The starting design was a 75-residue minibinder that laid two helices against its target, a co-chaperone DjlA N-terminal domain-containing protein from Alphaproteobacteria.

Target sequence: MNTLDQESIIGVTALLVHAAKIDEKYSENEKKLIREFIKSYLKDDNIEEILKKAEELEHNSNQLLNFTNSIKKSTVEVKSDIIEHLWKIIISDNLVDQYESNLMRRICGLIYFPDKMSAEIKLKLQNDK

Starting design: QKSKKEKLALFALLFRRFEFSFLLYELYREQYEDKIAAGVDPDDPDVKDAAREMAGAAEDARELLSQIIAILASL

Predicted structure:
Amino acid sequence: MNTLDQESIIGVTALLVHAAKIDEKYSENEKKLIREFIKSYLKDDNIEEILKKAEELEHNSNQLLNFTNSIKKSTVEVKSDIIEHLWKIIISDNLVDQYESNLMRRICGLIYFPDKMSAEIKLKLQNDK
Amino acid sequence: QKSKKEKLALFALLFRRFEFSFLLYELYREQYEDKIAAGVDPDDPDVKDAAREMAGAAEDARELLSQIIAILASL
Repeated sequence: MNTLDQESIIGVTALLVHAAKIDEKYSENEKKLIREFIKSYLKDDNIEEILKKAEELEHNSNQLLNFTNSIKKSTVEVKSDIIEHLWKIIISDNLVDQYESNLMRRICGLIYFPDKMSAEIKLKLQNDK
Repeated sequence: QKSKKEKLALFALLFRRFEFSFLLYELYREQYEDKIAAGVDPDDPDVKDAAREMAGAAEDARELLSQIIAILASL
């Protein structure tokens, strides 16, 4: 069972919201993907409270990535799940541009997740389309 | 030519991207400095990776700033 504390869930969700907004769109499909992420780590119905906190954190972006220190220590399975959700949002309606590629590489570096594994996840998701 | 509304939307997008690139620069700078303060060898691959990503994030921020300036000049 994958676990994250609530602050990490909020932080990862804020990053997903950022990924959804980087082309000015924050579509209902992207919100659905984000809610699915939150639901997979929470067992009760405070999903909307978490999303609201994450949207506020993303808006005040100077603290957006503080949670990454705790994610460094998580399992490769949790890291893979986070990276997969980021790629799902980035790929959902768009070709990946250079900013998005750099974003993903730099996030992987902050959480000690191998770039090769990130690339494999991206390719799998692109091929499933 | 892009409309004023389109230019302002692009400005807002570029500014958000710029802010995030600068945050990444700051976090990698902090990571680099923490490793140096802890006595990690400057030639350690993790130190070199932090320095490389710090420099790359700074360059991303510089490029976005250039684009922002161009949009503002076109208004």

Binder helix 1 ran Phe20, Leu23, Leu24, Leu27 and Tyr28 along a largely hydrophobic target surface that included Leu64, Leu65, Leu103 and Leu110. At one end of that stretch, binder Arg16 and Arg17 paired with target Glu58 and Asp97. Helix 2 brought the acidic Glu53 and Asp60 to the target's basic patch at Arg105 and Arg106. All structures and outcomes here are computed predictions, and none has been checked by experiment.

Each design was made by changing the best binder up to that point, called the reference, and was compared with it.

## Design 1: A57Y and L64V

On binder helix 2, Ala57 had grazed target Arg106, and Leu64 had rested on target Tyr99. The design ranked far lower than the start, which remained the reference. No reliable binding arrangement emerged. Tyrosine may have been too bulky so close to Arg106, but this design alone could not separate the two changes.

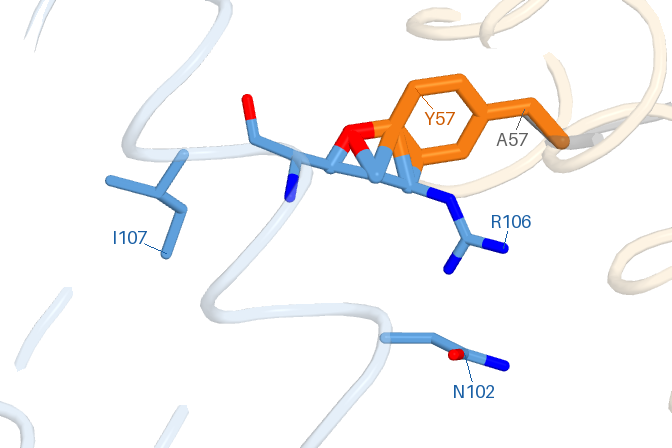
A57Y beside target Asn102, Arg106 and Ile107, with the old side chain in gray, the new one in orange and target residues in blue. Each close-up shows one of several predicted models, with close polar atoms joined by dashes; the discussion ignores those that don't recur across predictions.

## Design 2: E53L

Glu53, on binder helix 2, had formed salt bridges with target Arg105 and Arg106. Leucine there was expected to reduce affinity and was dropped. It only brushed target Arg106 and Gly109, and binder Tyr28 also lost its packing against Gly109. The likely cost was removing a negative charge that complemented the arginines.

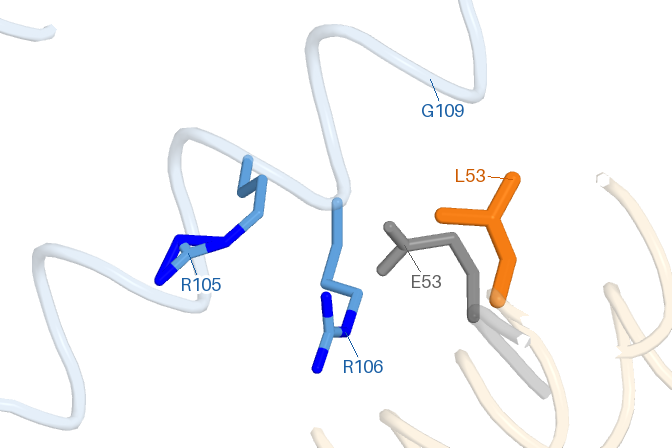
E53L with target Arg105, Arg106 and Gly109.

## Design 3: F20M

Phe20, on binder helix 1, had sat among target Leu15, His18, Leu64, Leu65 and Leu103. Methionine came out ahead in the prediction, and this design became the reference. Met20 traded Leu15 for target Tyr99 and kept the other partners. A flexible hydrophobic chain probably fitted this pocket better than a rigid ring, enough to offset losses elsewhere, including a backbone hydrogen bond from binder Gly56 to target Arg106.

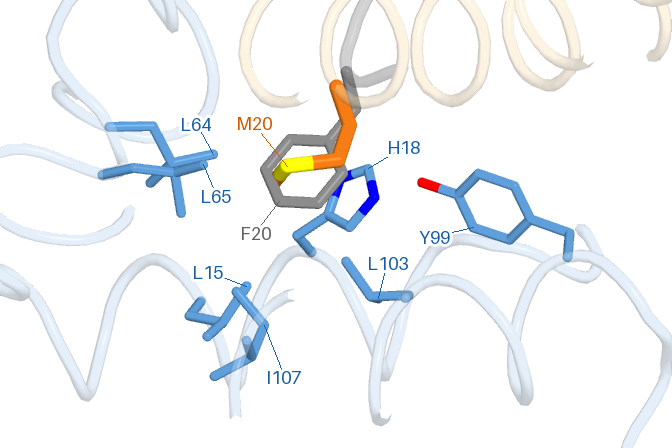
F20M among target Leu15, His18, Leu64, Leu65, Tyr99 and Leu103.

## Design 4: R16H

Binder Arg16, on helix 1, had paired with target Glu58 while lying near the like charge of target Lys21. The change was predicted to be harmful and was not kept. His16 leaned on Lys21 without the salt bridge, and binder Met20 lost touch with target Leu64 and Leu65, although binder Arg17 gained contacts. Histidine, shorter and mostly uncharged, was presumably a poor partner for Glu58.

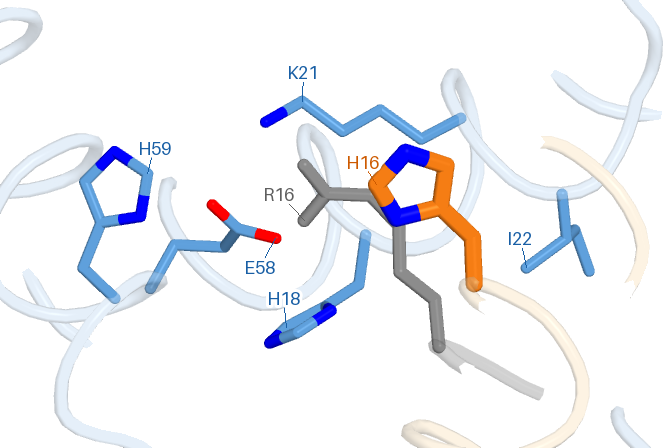
R16H near target His18, Lys21 and Glu58.

## Design 5: A57Y

In the reference, binder Ala57 had lain against target Arg106. Tyrosine, now introduced alone, was predicted to be strongly deleterious and was discarded. The binder could no longer be placed with confidence. This change was therefore probably sufficient to explain design 1, perhaps because a large ring left no room for Arg106 beside helix 2.

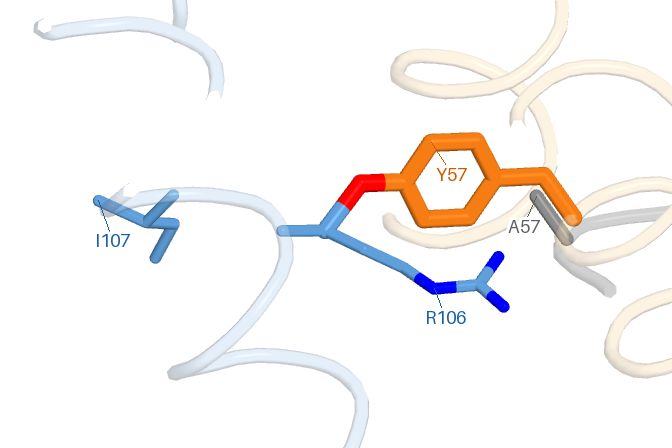
A57Y with target Arg106 and Ile107.

## Design 6: D60V

Asp60, on binder helix 2, had made a hydrogen bond to target Asn102 and a salt bridge to target Arg106. With valine the design ranked far lower, so the reference stood. The prediction gave no dependable complex. Valine can make neither interaction, which suggests that the carboxylate helped anchor helix 2 on this polar patch.

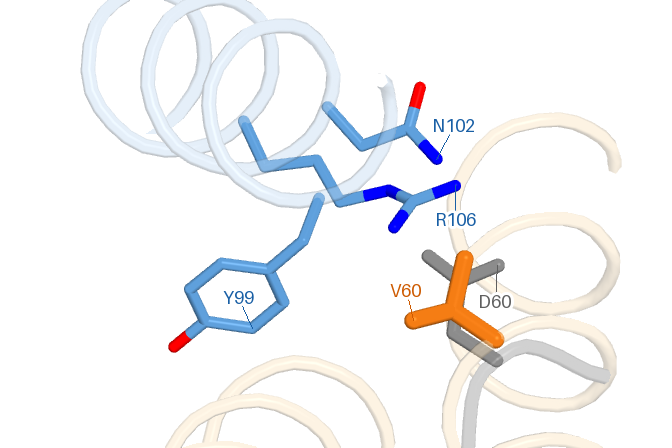
D60V laid onto the earlier design's pose, with target Tyr99, Asn102 and Arg106.

## Design 7: Y28W

Tyr28, on binder helix 1, had packed against target Arg106 and Leu110 and hydrogen-bonded to the backbone of each. Tryptophan was predicted to be neutral and was not adopted. It kept the bond to Arg106, lost the one to Leu110, and covered target Gly109 and Leu110. The site appeared to accept either aromatic hydrogen-bond donor, with contacts gained elsewhere perhaps making up for the lost bond.

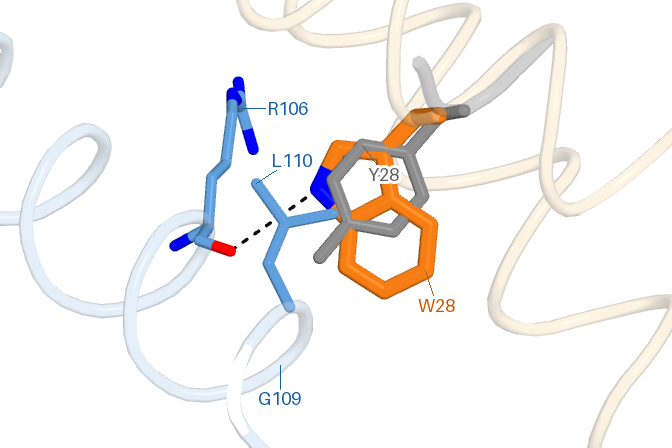
Y28W against target Arg106, Gly109 and Leu110.

## Design 8: Q1S and M20F

Gln1, at the binder's N-terminus, had made no lasting contact, while Met20 had occupied the pocket of target His18, Leu64, Leu65, Tyr99 and Leu103. The pair came out behind in the prediction and was set aside. Ser1 was equally detached. Phe20 touched target Leu15, His18, Leu103 and Ile107 but missed Leu64, Leu65 and Tyr99. Given design 3, the return to phenylalanine was the likely cause.

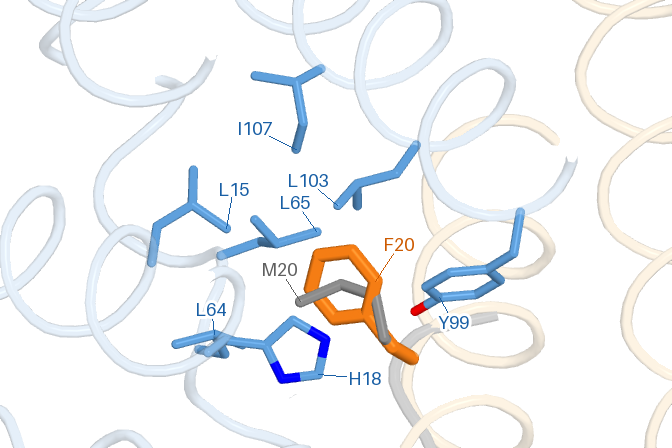
M20F among target Leu15, His18, Leu64, Leu65, Tyr99, Leu103 and Ile107.

## Design 9: M20Q and D60Q

Binder Met20 had filled the hydrophobic pocket, and Asp60 had held target Asn102 and Arg106. Together the glutamines were expected to reduce affinity sharply, and neither was kept. No trustworthy placement was found from which to read contacts. One change put a polar amide at a site facing leucines and the other removed a charge facing arginine, so either could have contributed.

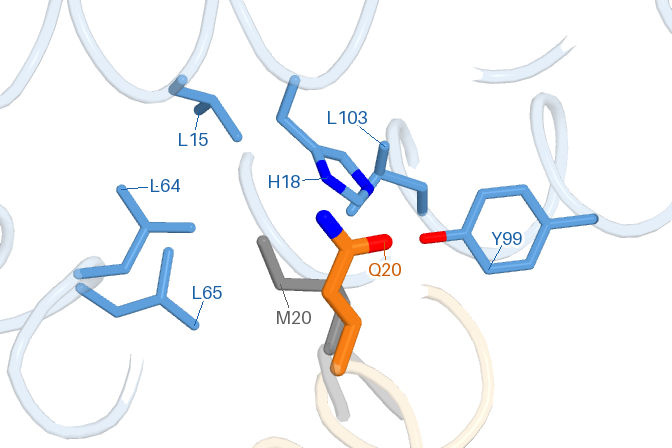
M20Q laid onto the earlier design's pose, with target His18, Leu64, Leu65, Tyr99 and Leu103.

## Design 10: M20V and G56D

Binder Met20 had reached target His18, Tyr99 and the nearby leucines, while Gly56 on helix 2 had just skimmed target Arg106. This design ranked far lower, leaving the reference in place. Its position on the target was uncertain. Valine may have been too short for the pocket, or aspartate may have crowded Arg106, but neither change was tested alone.

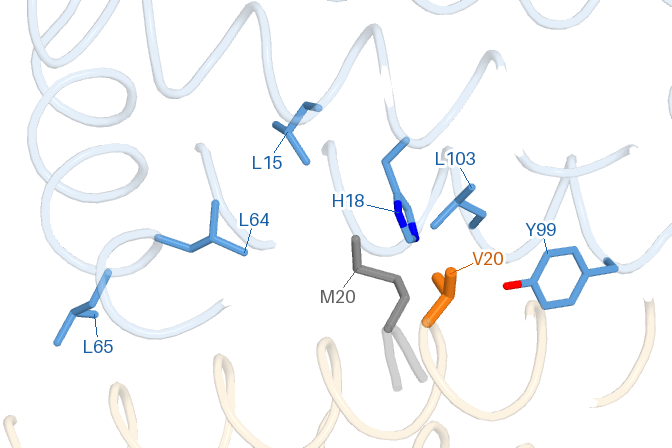
M20V with target Leu15, His18, Leu64, Leu65, Tyr99 and Leu103.

## Design 11: L24F

Leu24, a turn along binder helix 1 from Met20, had touched target Leu65 and Arg106. Phenylalanine was predicted to be beneficial, giving a new reference with both F20M and L24F. The ring kept those partners and also reached target Leu103, Ile107 and Leu110, while binder Arg16 added packing and a hydrogen bond to the backbone of target Glu58. The larger side chain probably filled hydrophobic space that leucine had left open.

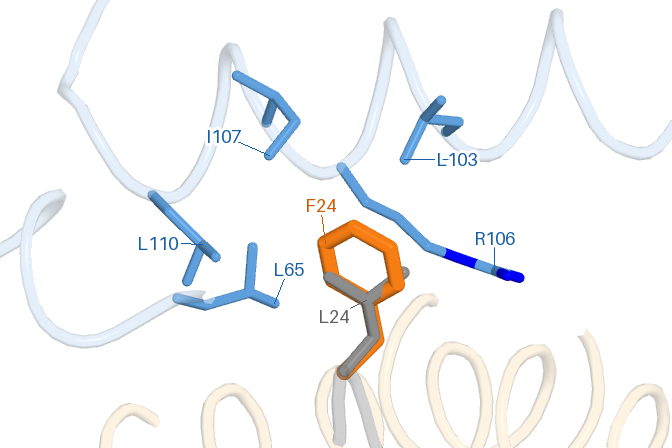
L24F among target Leu65, Leu103, Arg106, Ile107 and Leu110.

## Design 12: A57D

Binder Ala57 had made only glancing contact with target Arg106. Aspartate came out far behind in the prediction and was rejected. Asp57 did form a salt bridge with Arg106, but binder Glu53 lost its own bridge to that arginine, and binder Met20 came away from target Tyr99. The new pairing seems to have displaced an existing one. With tyrosine also faring badly, position 57 appeared to need a small, neutral side chain.

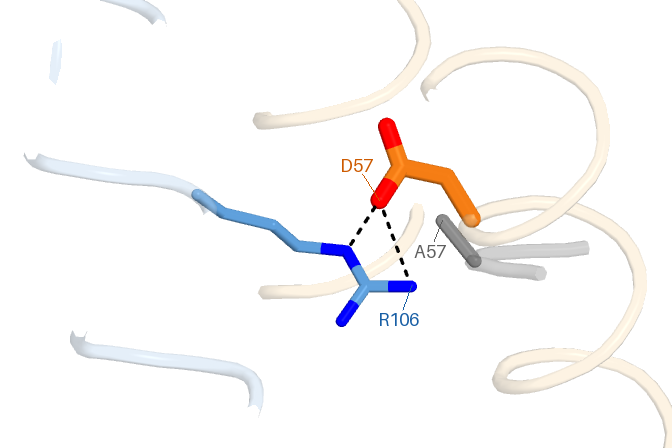
A57D beside target Arg106.

## Design 13: R16K and L23F

Binder Arg16 had packed against target Ile22 and Glu58, holding the latter by a salt bridge and a hydrogen bond to its backbone. Leu23, further along helix 1, had rested on target Asn62. The combination ranked lower and was not carried forward. Lys16 kept the polar links but lost the packing, while Phe23 touched target Asn62, Leu64 and Leu65. Losing arginine's broad, flat tip may have mattered, though this design could not assign the cost.

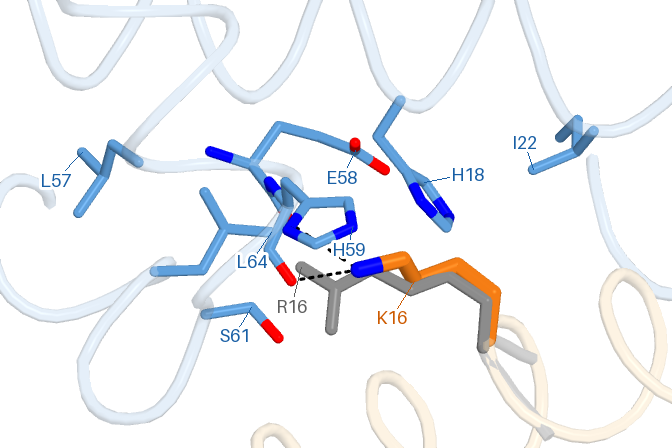
R16K near target His18, Ile22, Glu58 and Ser61.

## Design 14: Q31R and K35Y

Toward the end of binder helix 1, Gln31 had lightly touched target Gly109 and Tyr112, and Lys35 had had no stable partner. These changes were expected to enhance affinity, and both entered the reference. Arg31 hydrogen-bonded to the backbone of target Gly109 and Leu110 and lay against Tyr112, which binder Tyr35 only brushed. Arginine suits the exposed carbonyls at the end of a target helix, a plausible source of the gain, but neither change was isolated.

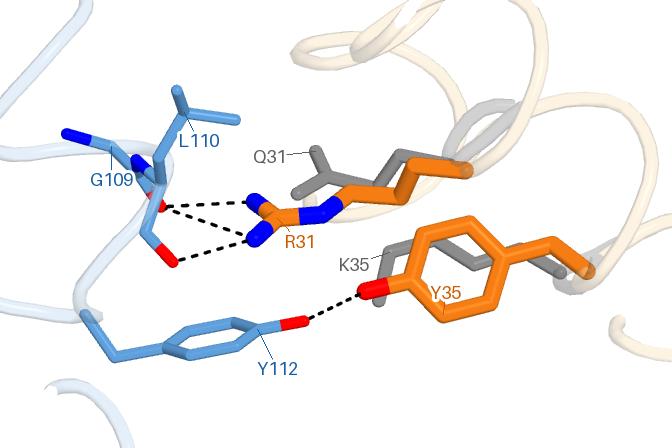
Q31R and K35Y with target Gly109, Leu110 and Tyr112.

## Design 15: K4R

Lys4, early in binder helix 1, had made no persistent contact with the target. Arginine was predicted to be harmless but offered no gain, so lysine stayed. Arg4 found no partner either, as might be expected of a charge-preserving swap away from the interface.

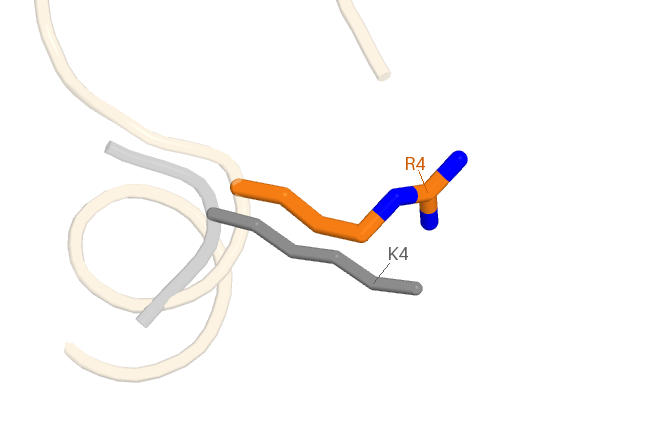
K4R, with no target residue close enough to be drawn.

## Design 16: L23F

Binder Leu23, now changed alone, had again rested on target Asn62. The design ranked about level with the reference, which was retained. Phe23 added target Leu64 and Leu65 as partners, and the contacts do not explain why that brought no benefit. The result pointed to R16K as the likely liability in design 13, although the reference had changed in between.

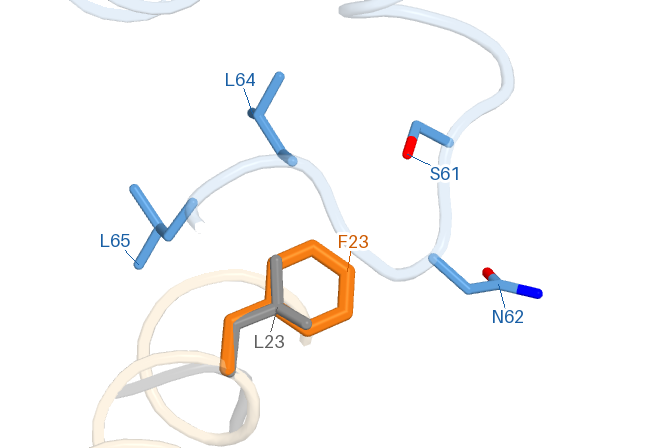
L23F beside target Ser61, Asn62, Leu64 and Leu65.

## Design 17: A9M

Ala9, on binder helix 1, had lacked any regular contact with the target. Methionine was expected to leave affinity about unchanged and was not taken up. It just reached Glu24 in a target loop. A marginal touch between a nonpolar chain and an acidic residue probably had little to offer.

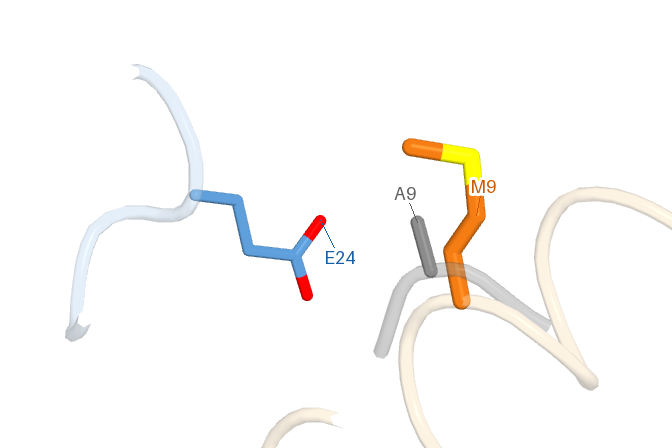
A9M near target Glu24.

## Design 18: R17Q

Binder Arg17 had formed a salt bridge with target Asp97, hydrogen-bonded to the backbone of target Ile22 and leaned on target Tyr99. The change was predicted to be neutral, and the reference kept arginine. Gln17 retained only the Tyr99 packing. The polar links were apparently dispensable, perhaps because water competes well for such partners at the rim of an interface.

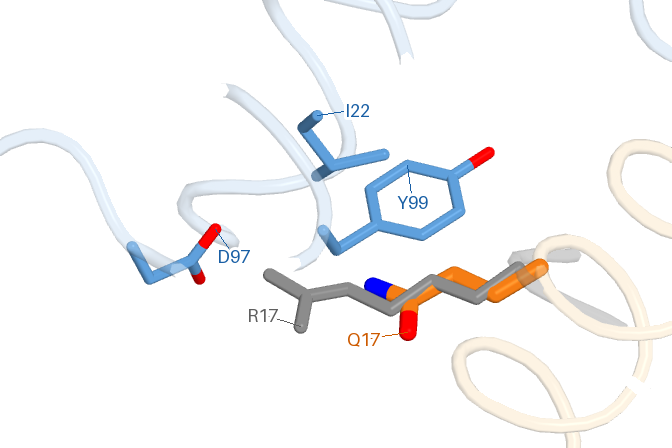
R17Q with target Ile22, Asp97 and Tyr99.

## Design 19: M20R

Binder Met20 had nestled among target His18, Leu64, Leu65, Tyr99 and Leu103. Arginine was predicted to be very harmful and was discarded. It still touched His18 and Tyr99, adding a hydrogen bond to His18 and a salt bridge to target Glu58, but it left the leucines. The new polar contacts probably could not repay the lost hydrophobic packing.

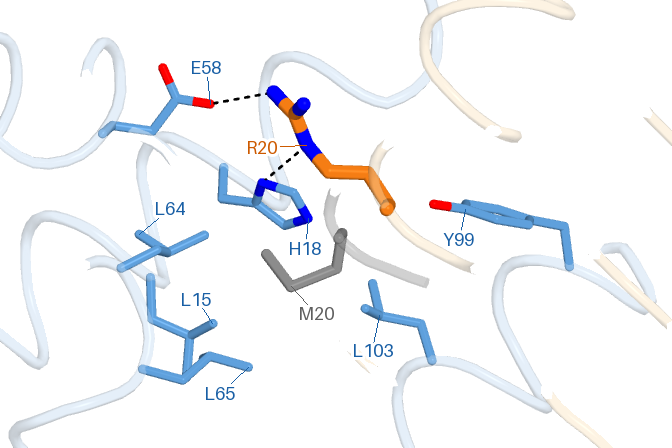
M20R among target His18, Glu58, Leu64, Leu65, Tyr99 and Leu103.

## The final design and what the predictions favor

The best overall was design 14, which carried F20M, L24F, Q31R and K35Y. It ranked far higher than the start, and its interface was predicted with confidence.

Final design: QKSKKEKLALFALLFRRFEMSFLFYELYRERYEDYIAAGVDPDDPDVKDAAREMAGAAEDARELLSQIIAILASL

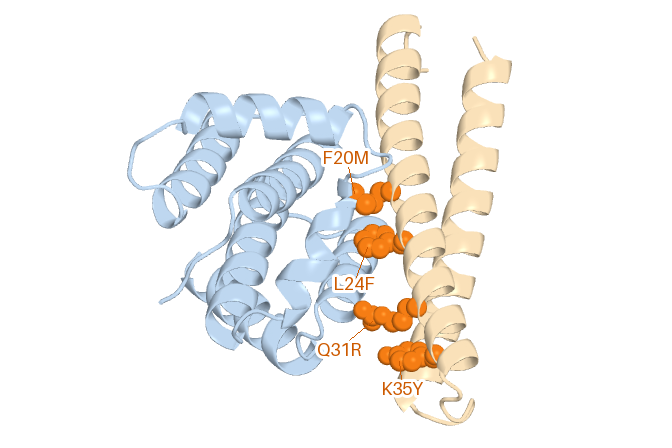
The whole final complex, with the target in pale blue, the binder in pale orange and the side chains that differ from the start as orange spheres.

On binder helix 1, the predictions favor a well-fitted hydrophobic center: flexible methionine at 20, between target His18, Tyr99 and the leucines, and phenylalanine at 24, reaching target Leu103, Ile107 and Leu110. Beside these, position 28 accepts tyrosine or tryptophan. They also favor arginine at 16, facing target Glu58, and the Arg31 and Tyr35 pair near target Gly109, Leu110 and Tyr112. Binder positions 4, 9, 17 and 23 tolerated the single changes tried.

On helix 2, the predictions favor acidic side chains at 53 and 60 around target Arg106, with small residues between them: alanine at 57 and, less certainly, glycine at 56. They argue against replacing those acids with nonpolar residues, adding bulk or charge at 57, shortening binder Arg16, or putting a charge at 20. At positions 20 and 57, a new salt bridge did not make up for the contacts it disturbed.